The target, a bacterial RelA/SpoT domain-containing protein: MKESPEIQKLEKQLRSTNISAFGFMGTDSRSLSEIINSDMSDLSELGVSITKIVSRMKEITAKAESSLGNWTQIDDRLQARVDEAKGHIICPWPHPAGCAIRITYVRIPETNQDFQWTDLNIHLIEEHNFFEGKGSPYRIEPKELVKIIF

The starting design, a minibinder of 94 residues: MSLLEKVEKLIKIVERAFKVDTSPEEDRKLLKKIIKILEEIKKEYKGEGEAREFLKILIKHLKKVYNGEINPSKFIAFKDTIFVLKEIRKEESQ

Predicted complex (target, then binder):
């Protein structure tokens, strides 16, 4: 399918390095549609919806944010903490949305696994089904995310 | 100091910078130091994987930040730096 002019413009913005060295698409050579479709196919195979993923991520962030950067026990296996920096980051899609610069760190002490996400990650997943491109520092692999949060 | 020791030291320097309130002048001096050490790491790094290309991209980007051509939050610039350093560490650990 040929991408519309609007999607082509958006993809150019997502590859821009004015904010981060690698943009939102990193070194991923796939188109925006290919990235989104591949990740959504992975979630379909796992039987997990975007709604459930976002709800769980928001729950973990919310539970951890009150501890002022300290680790919080989320459930019997998972701990999380939150760091926040000054400033905001704007969603690259053409709508009025901005996020705090906030990172949620997650760990599973039993298996020594670590994971992290930003508020912008949650927004992009929820509103745009976008987990970023491979080679972005903020890329979230859907299969790994599901293993960690559930 | 070995390559891995330089990488680990720079990770710690950048991570500590997240924890303190710094002036724009202090941030600029730190950015210059980060670029200098990254150039040293690039000179010594012999890896053939993706991390060498990431390092080239990072250095070019941070120089634009230093020269005032772009103005990302320091949080983003520092996370980019840590990302590349961790990729180098991963490749060196085989």
């Amino acid at each position: 399918m040929k991408e519309s002019p609007e999607i082509q413009k958006l993809e150019k913005q997502l590859r821009s390095t004015n904010i981060s060295a690698f943009g939102f698409m990193g070194t991923d050579s796939r188109s925006l549609s290919e990235i989104i479709n591949s990740d959504m196919s992975d979630l379909s195979e796992l039987g997990v919806s975007i709604t459930k993923i976002v709800s769980r991520m928001k729950e973990i962030t919310a539970k951890a944010e009150s501890s002022l950067g300290n680790w919080t026990q989320i459930d019997d296996r998972l701990q999380a903490r939150v760091d926040e920096a000054k400033g905001h980051i704007i969603c690259p899609w053409p709508h009025p949305a901005g996020c705090a610069i906030r990172i949620t760190y997650v760990r599973i002490p039993e298996t020594n696994q670590d994971f992290q996400w930003t508020d912008l990650n949650i927004h992009l997943i929820e509103e745009h089904n976008f987990f970023e491109g491979k080679g972005s520092p903020y890329r979230i692999e859907p299969k790994e995310l599901v293993k960690i949060i559930f | 100091m070995s390559l891995l020791e330089k990488v680990e030291k720079l990770i710690k320097i950048v991570e500590r910078a997240f924890k303190v309130d710094t002036s724009p002048e202090e941030d600029r001096k730190l950015l210059k130091k980060i670029i200098k050490i990254l150039e040293e790491i690039k000179k010594e790094y012999k890896g053939e994987g993706e991390a060498r290309e990431f390092l080239k991209i990072l250095i070019k980007h941070l120089k634009k930040v230093y020269n005032g051509e772009i103005n990302p939050s320091k949080f983003i610039a520092f996370k980019d730096t840590i990302f590349v350093l961790k990729e180098i560490r991963k490749e060196e650990s085989q």

The site combined a target loop running through Thr17, Ile19, Ser20, Ala21 and Phe22 with a neighbouring surface formed by Ala85, Ile101, Ile103, Pro137 and Tyr138. The binder met it mainly with its third and fourth helices and the loop between them. Nothing here was measured in the laboratory: all structures and effects on binding were computational predictions.

The first step changed the binder's glutamate 50 to aspartate, phenylalanine 54 to leucine and phenylalanine 83 to histidine. Glu50 had grazed the target's Thr27, Phe54 had rested against Phe22 and Thr27, and Phe83 against Phe22 and Pro137. Predicted affinity decreased, and the starting design remained the running best. Asp50 and Leu54 fell short of Thr27, while His83 hydrogen-bonded to the target's Gly135 backbone but left Phe22. The new bond may not have repaid the lost nonpolar contact, though no single swap could be blamed.

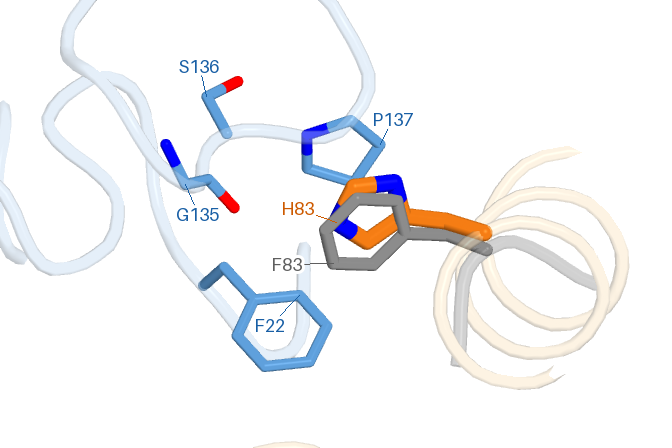
Phenylalanine 83 to histidine near the target's Phe22, Gly135 and Pro137, with the old side chain gray, the new one orange and target residues blue. Each close-up shows one of several predicted models, with close polar atoms joined by dashes; the text counts only contacts that most of the models share.

Step two changed serine 73 to leucine, in the connecting loop, and isoleucine 76 to threonine, in helix four. Ser73 had brushed the target's Ile101, and Ile76 had lain against Ile19 and Ser20. The pair was predicted to strengthen binding and joined the running best. Leu73 only skimmed Ile19, whereas Thr76 stayed against Ser20 and hydrogen-bonded to the Ile19 backbone. Threonine is branched like isoleucine but carries a hydroxyl, which plausibly suited a loop with exposed backbone, although Leu73 may have shared the credit.

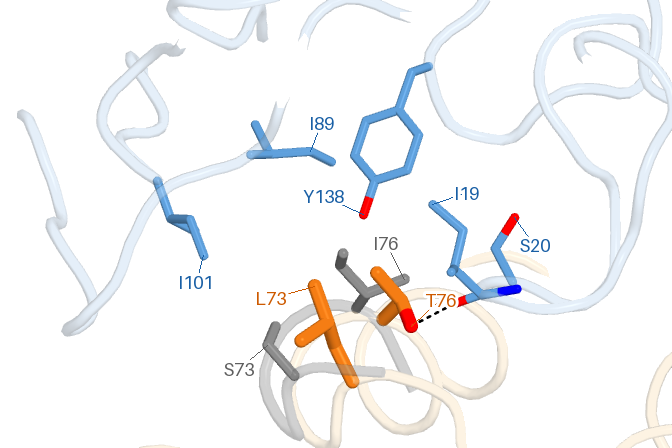
Isoleucine 76 to threonine and serine 73 to leucine, with the target's Ile19, Ser20 and Ile101.

Next came proline 72 to valine, at a binder loop position that leaned on the target's Ile19. The predicted effect was positive, and the swap was kept. Val72 touched the same residue, but elsewhere the binder's Phe83 gained contact with Gly135 and Ser136, while Thr76 parted from Ser20 and Lys79 from Ile103. Removing proline's backbone constraint may have let the binder settle differently while preserving a nonpolar partner for Ile19.

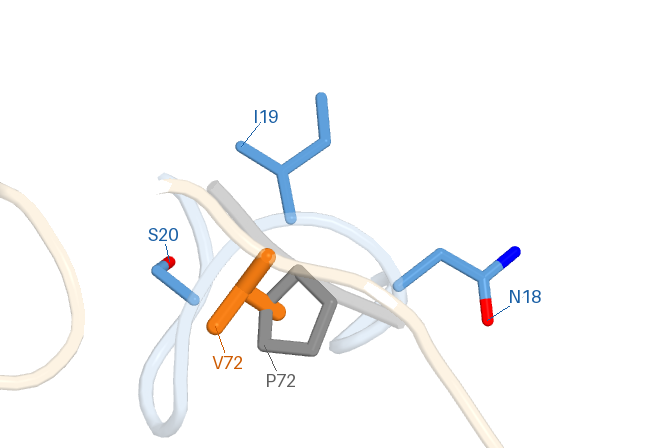
Proline 72 to valine beside the target's Asn18, Ile19 and Ser20.

In the same loop, step four changed isoleucine 70 to tryptophan. Ile70 had made only glancing contact with the target's Thr17. This swap was predicted to be harmful and was dropped. Trp70 found no lasting partner, the binder's Phe54 lost the target's Gly135, and its Lys19 came near the similarly charged Arg81. The bulky ring perhaps fitted this edge poorly, shifting the binder without adding a contact of its own.

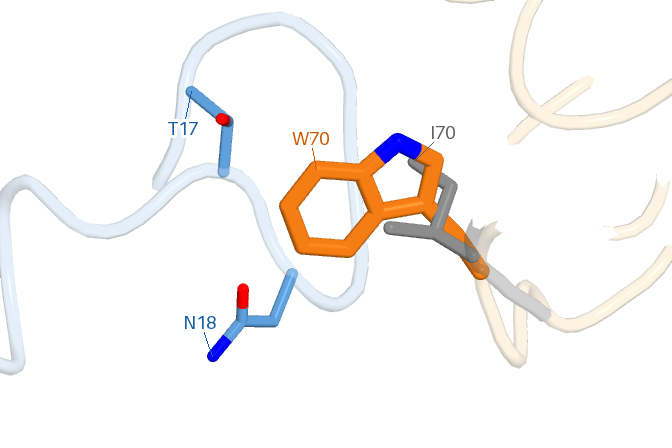
Isoleucine 70 to tryptophan near the target's Thr17 and Asn18.

Step five combined lysine 56 to glutamate, isoleucine 70 to leucine and lysine 79 to glutamine. Lys56 had no regular target partner, Ile70 still grazed Thr17, and Lys79 by now hydrogen-bonded to the target's Tyr105. Predicted affinity increased, and all three swaps were carried forward. Glu56 stayed out of contact, Leu70 settled against the target's Asn18, and Gln79 lay against Tyr138. Leucine's different branching and glutamine's shorter, neutral side chain may have fitted these surfaces better, but their contributions were not separated. The binder's Lys19 again approached Arg81, so that pairing was unlikely to explain the previous step's setback alone.

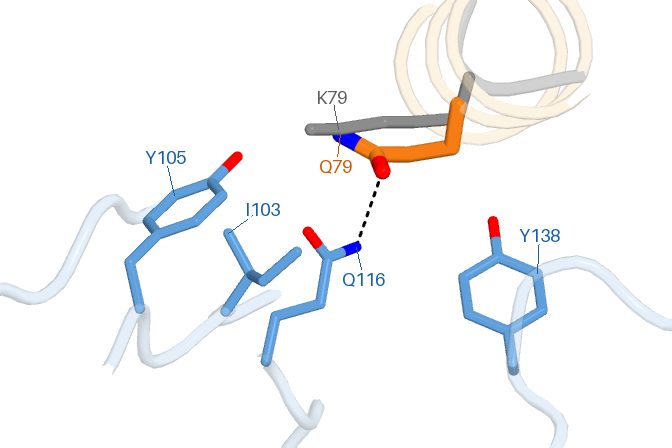
Lysine 79 to glutamine among the target's Ile103, Tyr105, Gln116 and Tyr138.

Step six changed isoleucine 59 to leucine, at a position in helix three that did not engage the target. Predicted affinity was essentially unchanged, and the running best stood. Leu59 made no contact either, as might be expected when similar side chains are exchanged away from the interface.

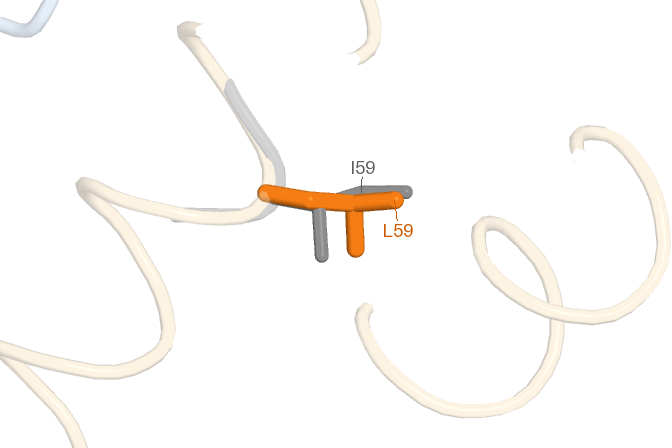
Isoleucine 59 to leucine, with no target residue close enough to be drawn.

The seventh step changed aspartate 80 to alanine in helix four. Asp80 had hydrogen-bonded to the backbone of the target's Ala21 and nestled against Ala21 and Phe22. The swap was predicted to weaken binding greatly and was discarded. Ala80 retained only the Phe22 contact, and the binder's Leu70 came away from Asn18. A carboxylate can accept a hydrogen bond from a backbone NH, which a methyl group cannot, so Asp80 probably anchored the target loop. Fresh contacts from the binder's Phe18 and Thr76 did not compensate.

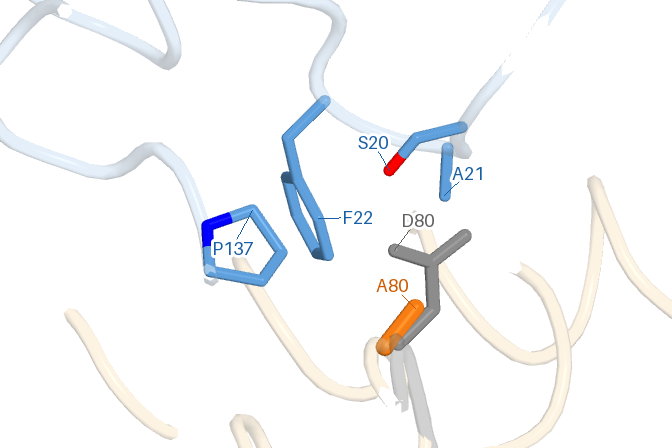
Aspartate 80 to alanine with the target's Ser20, Ala21, Phe22 and Pro137.

Step eight changed alanine 17 to asparagine and phenylalanine 18 to glutamine in the binder's first helix. Ala17 had been clear of the target, while Phe18 had touched Asp83 and Ala85. The predicted effect was neutral, and neither swap was adopted. Neither new residue held onto the target, and the binder's Thr76 lost its backbone hydrogen bond but regained Ser20. The binder's Phe75 reached Ala85, possibly making up for the missing ring.

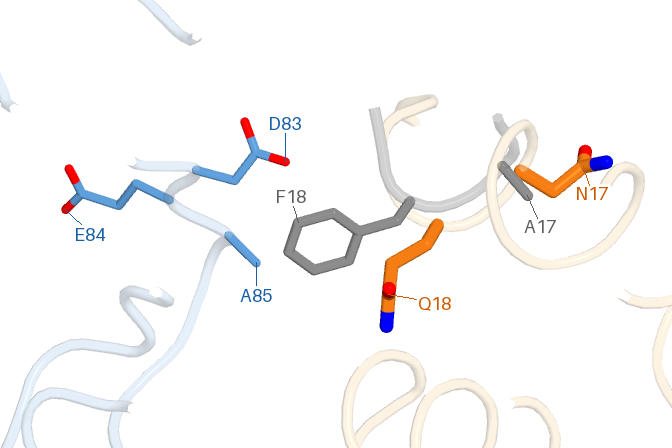
Phenylalanine 18 to glutamine and alanine 17 to asparagine near the target's Asp83, Glu84 and Ala85.

Phenylalanine 78 to asparagine followed, at a position in helix four with no persistent target contact. It was predicted to be harmless but brought no gain, so Phe78 stayed. Asn78 also remained apart from the target, which likely explained why so large a chemical change mattered so little.

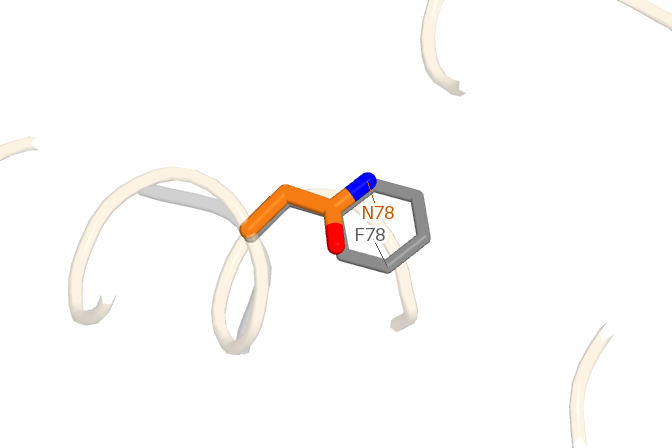
Phenylalanine 78 to asparagine, with no target residue near enough to show.

Step ten paired phenylalanine 18 to glutamine with valine 20 to isoleucine. Phe18 had lain against the target's Asp83 and Ala85, and Val20, in a binder loop, had no stable partner. Predicted affinity held about level, leaving the running best in place. Neither replacement engaged the target, and the binder's Phe75 and Gln79 both lost Tyr138. The contacts did not explain why those losses were tolerated.

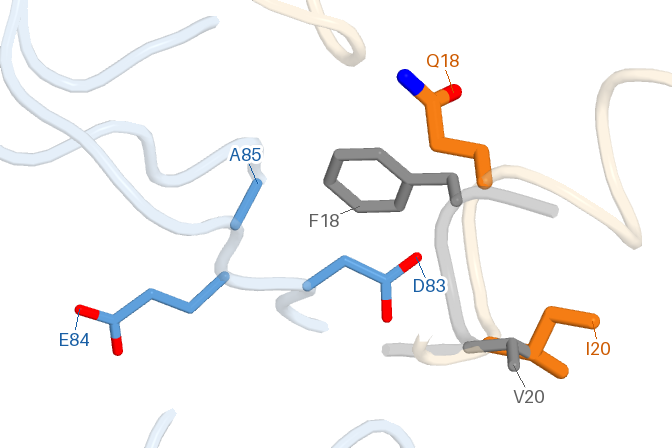
Phenylalanine 18 to glutamine and valine 20 to isoleucine, with the target's Asp83, Glu84 and Ala85.

In step eleven, the swaps were phenylalanine 75 to tryptophan and glutamine 79 to threonine, both in helix four. Phe75 had covered the target's Ile101, Ile103 and Tyr138, and Gln79 had also rested on Tyr138. Predicted affinity was lower, and the pair was set aside. Yet Trp75 kept the old ring's partners and added Ala85, while Thr79 hydrogen-bonded to Tyr138. These contacts offered no clear explanation. The larger ring may have been crowded, or threonine may have suited the helix less well than glutamine.

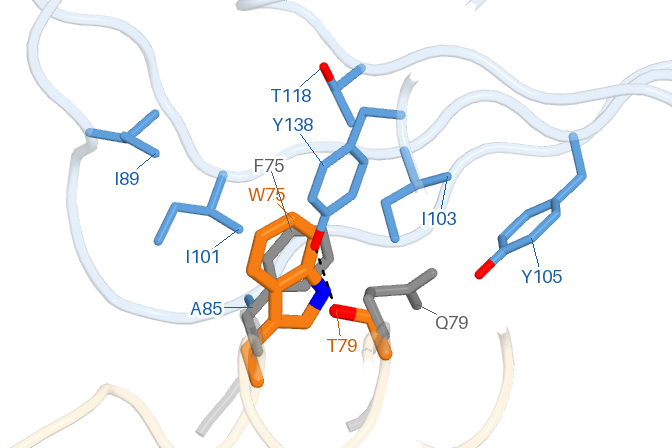
Phenylalanine 75 to tryptophan and glutamine 79 to threonine, with target residues including Ala85, Ile101, Ile103 and Tyr138.

Step twelve changed histidine 61 to methionine, asparagine 71 to histidine and phenylalanine 83 to valine. His61 had sat against the target's Ser20 and Ala21, Asn71 had brushed Asn18, and Phe83 had spanned Phe22, Gly135, Ser136 and Pro137. The predicted effect was strongly negative, and the swaps were rejected. The variant could not be placed reliably on the target, so its contacts were unknown. Valine was probably too short to bridge the two target loops as phenylalanine had, but the other swaps, especially the loss of His61, could also have been responsible.

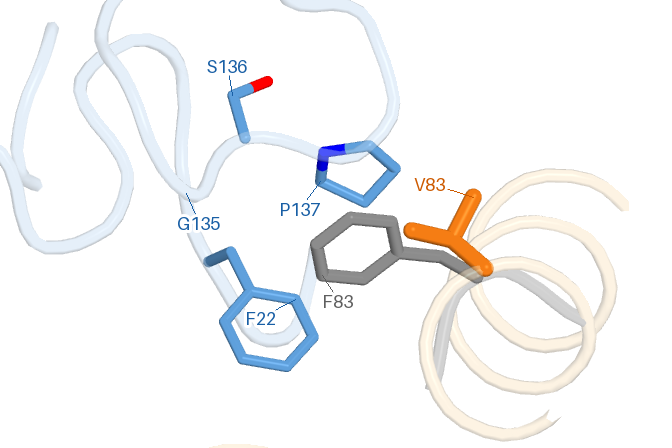
Phenylalanine 83 to valine, laid onto the earlier design's pose, with the target's Phe22, Gly135, Ser136 and Pro137.

Step thirteen changed alanine 77 to isoleucine, at a position in helix four that stood clear of the target. Predicted binding hardly moved, and Ala77 was retained. Ile77 gained no partner. The binder's His61 formed a hydrogen bond to the target's Thr17 backbone as Thr76 lost its bond to Ile19, and these shifts may have cancelled out.

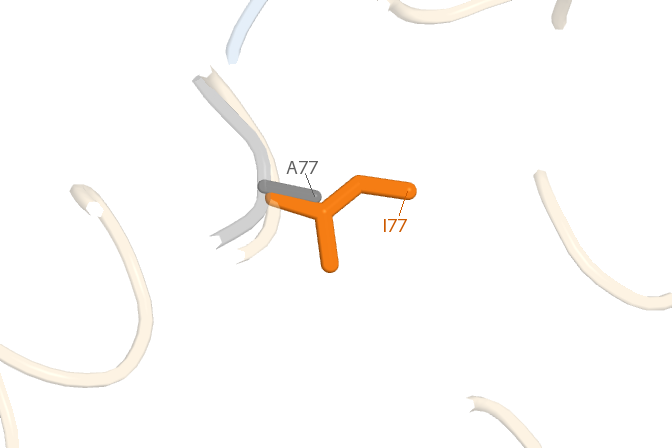
Alanine 77 to isoleucine, with no target residue within drawing range.

Step fourteen changed isoleucine 57 to leucine and leucine 58 to arginine in helix three. Ile57 had pressed against the target's Phe22, and Leu58 had lightly touched Ala21 and Phe22. Predicted affinity fell sharply, so the running best was unchanged. No trustworthy bound arrangement emerged. A long, charged arginine beside this nonpolar patch was a plausible cause, whether by crowding Phe22 or by disturbing the binder's own packing, though Leu57 was not tested separately.

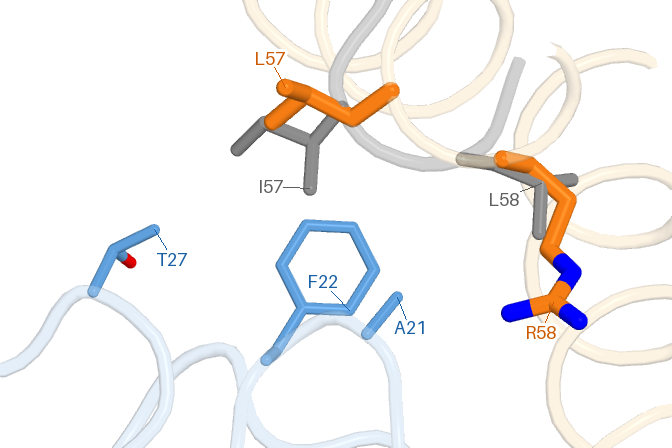
Isoleucine 57 to leucine and leucine 58 to arginine by the target's Ala21, Phe22 and Thr27.

Step fifteen made the single swap of phenylalanine 18 to glutamine, replacing the ring that touched the target's Asp83 and Ala85. It was predicted to make little difference and was not kept. Gln18 lost those contacts, and the binder's Gln79 slipped off Tyr138. Together with the earlier pairs, this suggested that Phe18 contributed little despite touching the target.

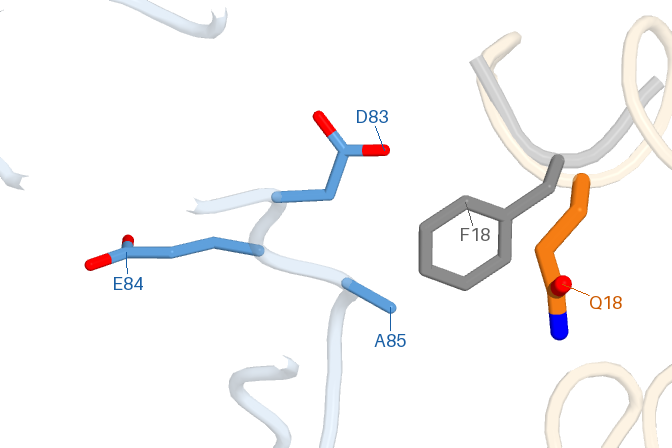
Phenylalanine 18 to glutamine near the target's Asp83, Glu84 and Ala85.

The best design overall was the one reached in step five: MSLLEKVEKLIKIVERAFKVDTSPEEDRKLLKKIIKILEEIKKEYKGEGEAREFLEILIKHLKKVYNGELNVLKFTAFQDTIFVLKEIRKEESQ

It carried Glu56, Leu70, Val72, Leu73, Thr76 and Gln79. Its interface was modelled with confidence, and its predicted affinity was much higher than that of the starting design.

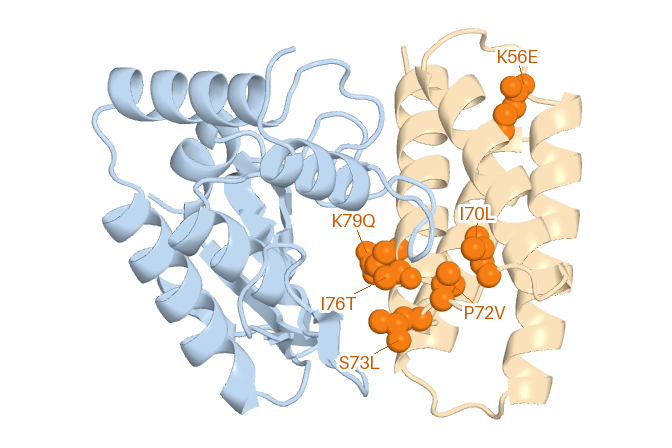
The whole final complex, with the target pale blue, the binder pale orange and side chains that differ from the start as orange spheres.

The predictions favored a binder that surrounded the target's Phe22 with nonpolar side chains, here Phe54, Ile57, Phe83 and Val84, and held the adjoining Ala21 backbone with a hydrogen-bond acceptor at position 80. That aspartate had the clearest individual support. Along the same target loop, they favored valine over proline at binder position 72 and, on evidence from combined swaps, leucine at 70, histidine at 61 and a small hydroxyl-bearing residue at 76. On the neighbouring surface, the preferred design placed Phe75 over the target's Ile101, Ile103 and Tyr138, with a neutral Gln79 alongside.

The predictions argued against removing the carboxylate at binder position 80 or putting tryptophan at 70. Less conclusively, they disfavored shrinking the rings at 54 and 83, enlarging the ring at 75, or introducing a charge at 58 beside the target's Phe22. The swaps tried at binder positions 17, 18, 20, 59, 77 and 78 made little predicted difference.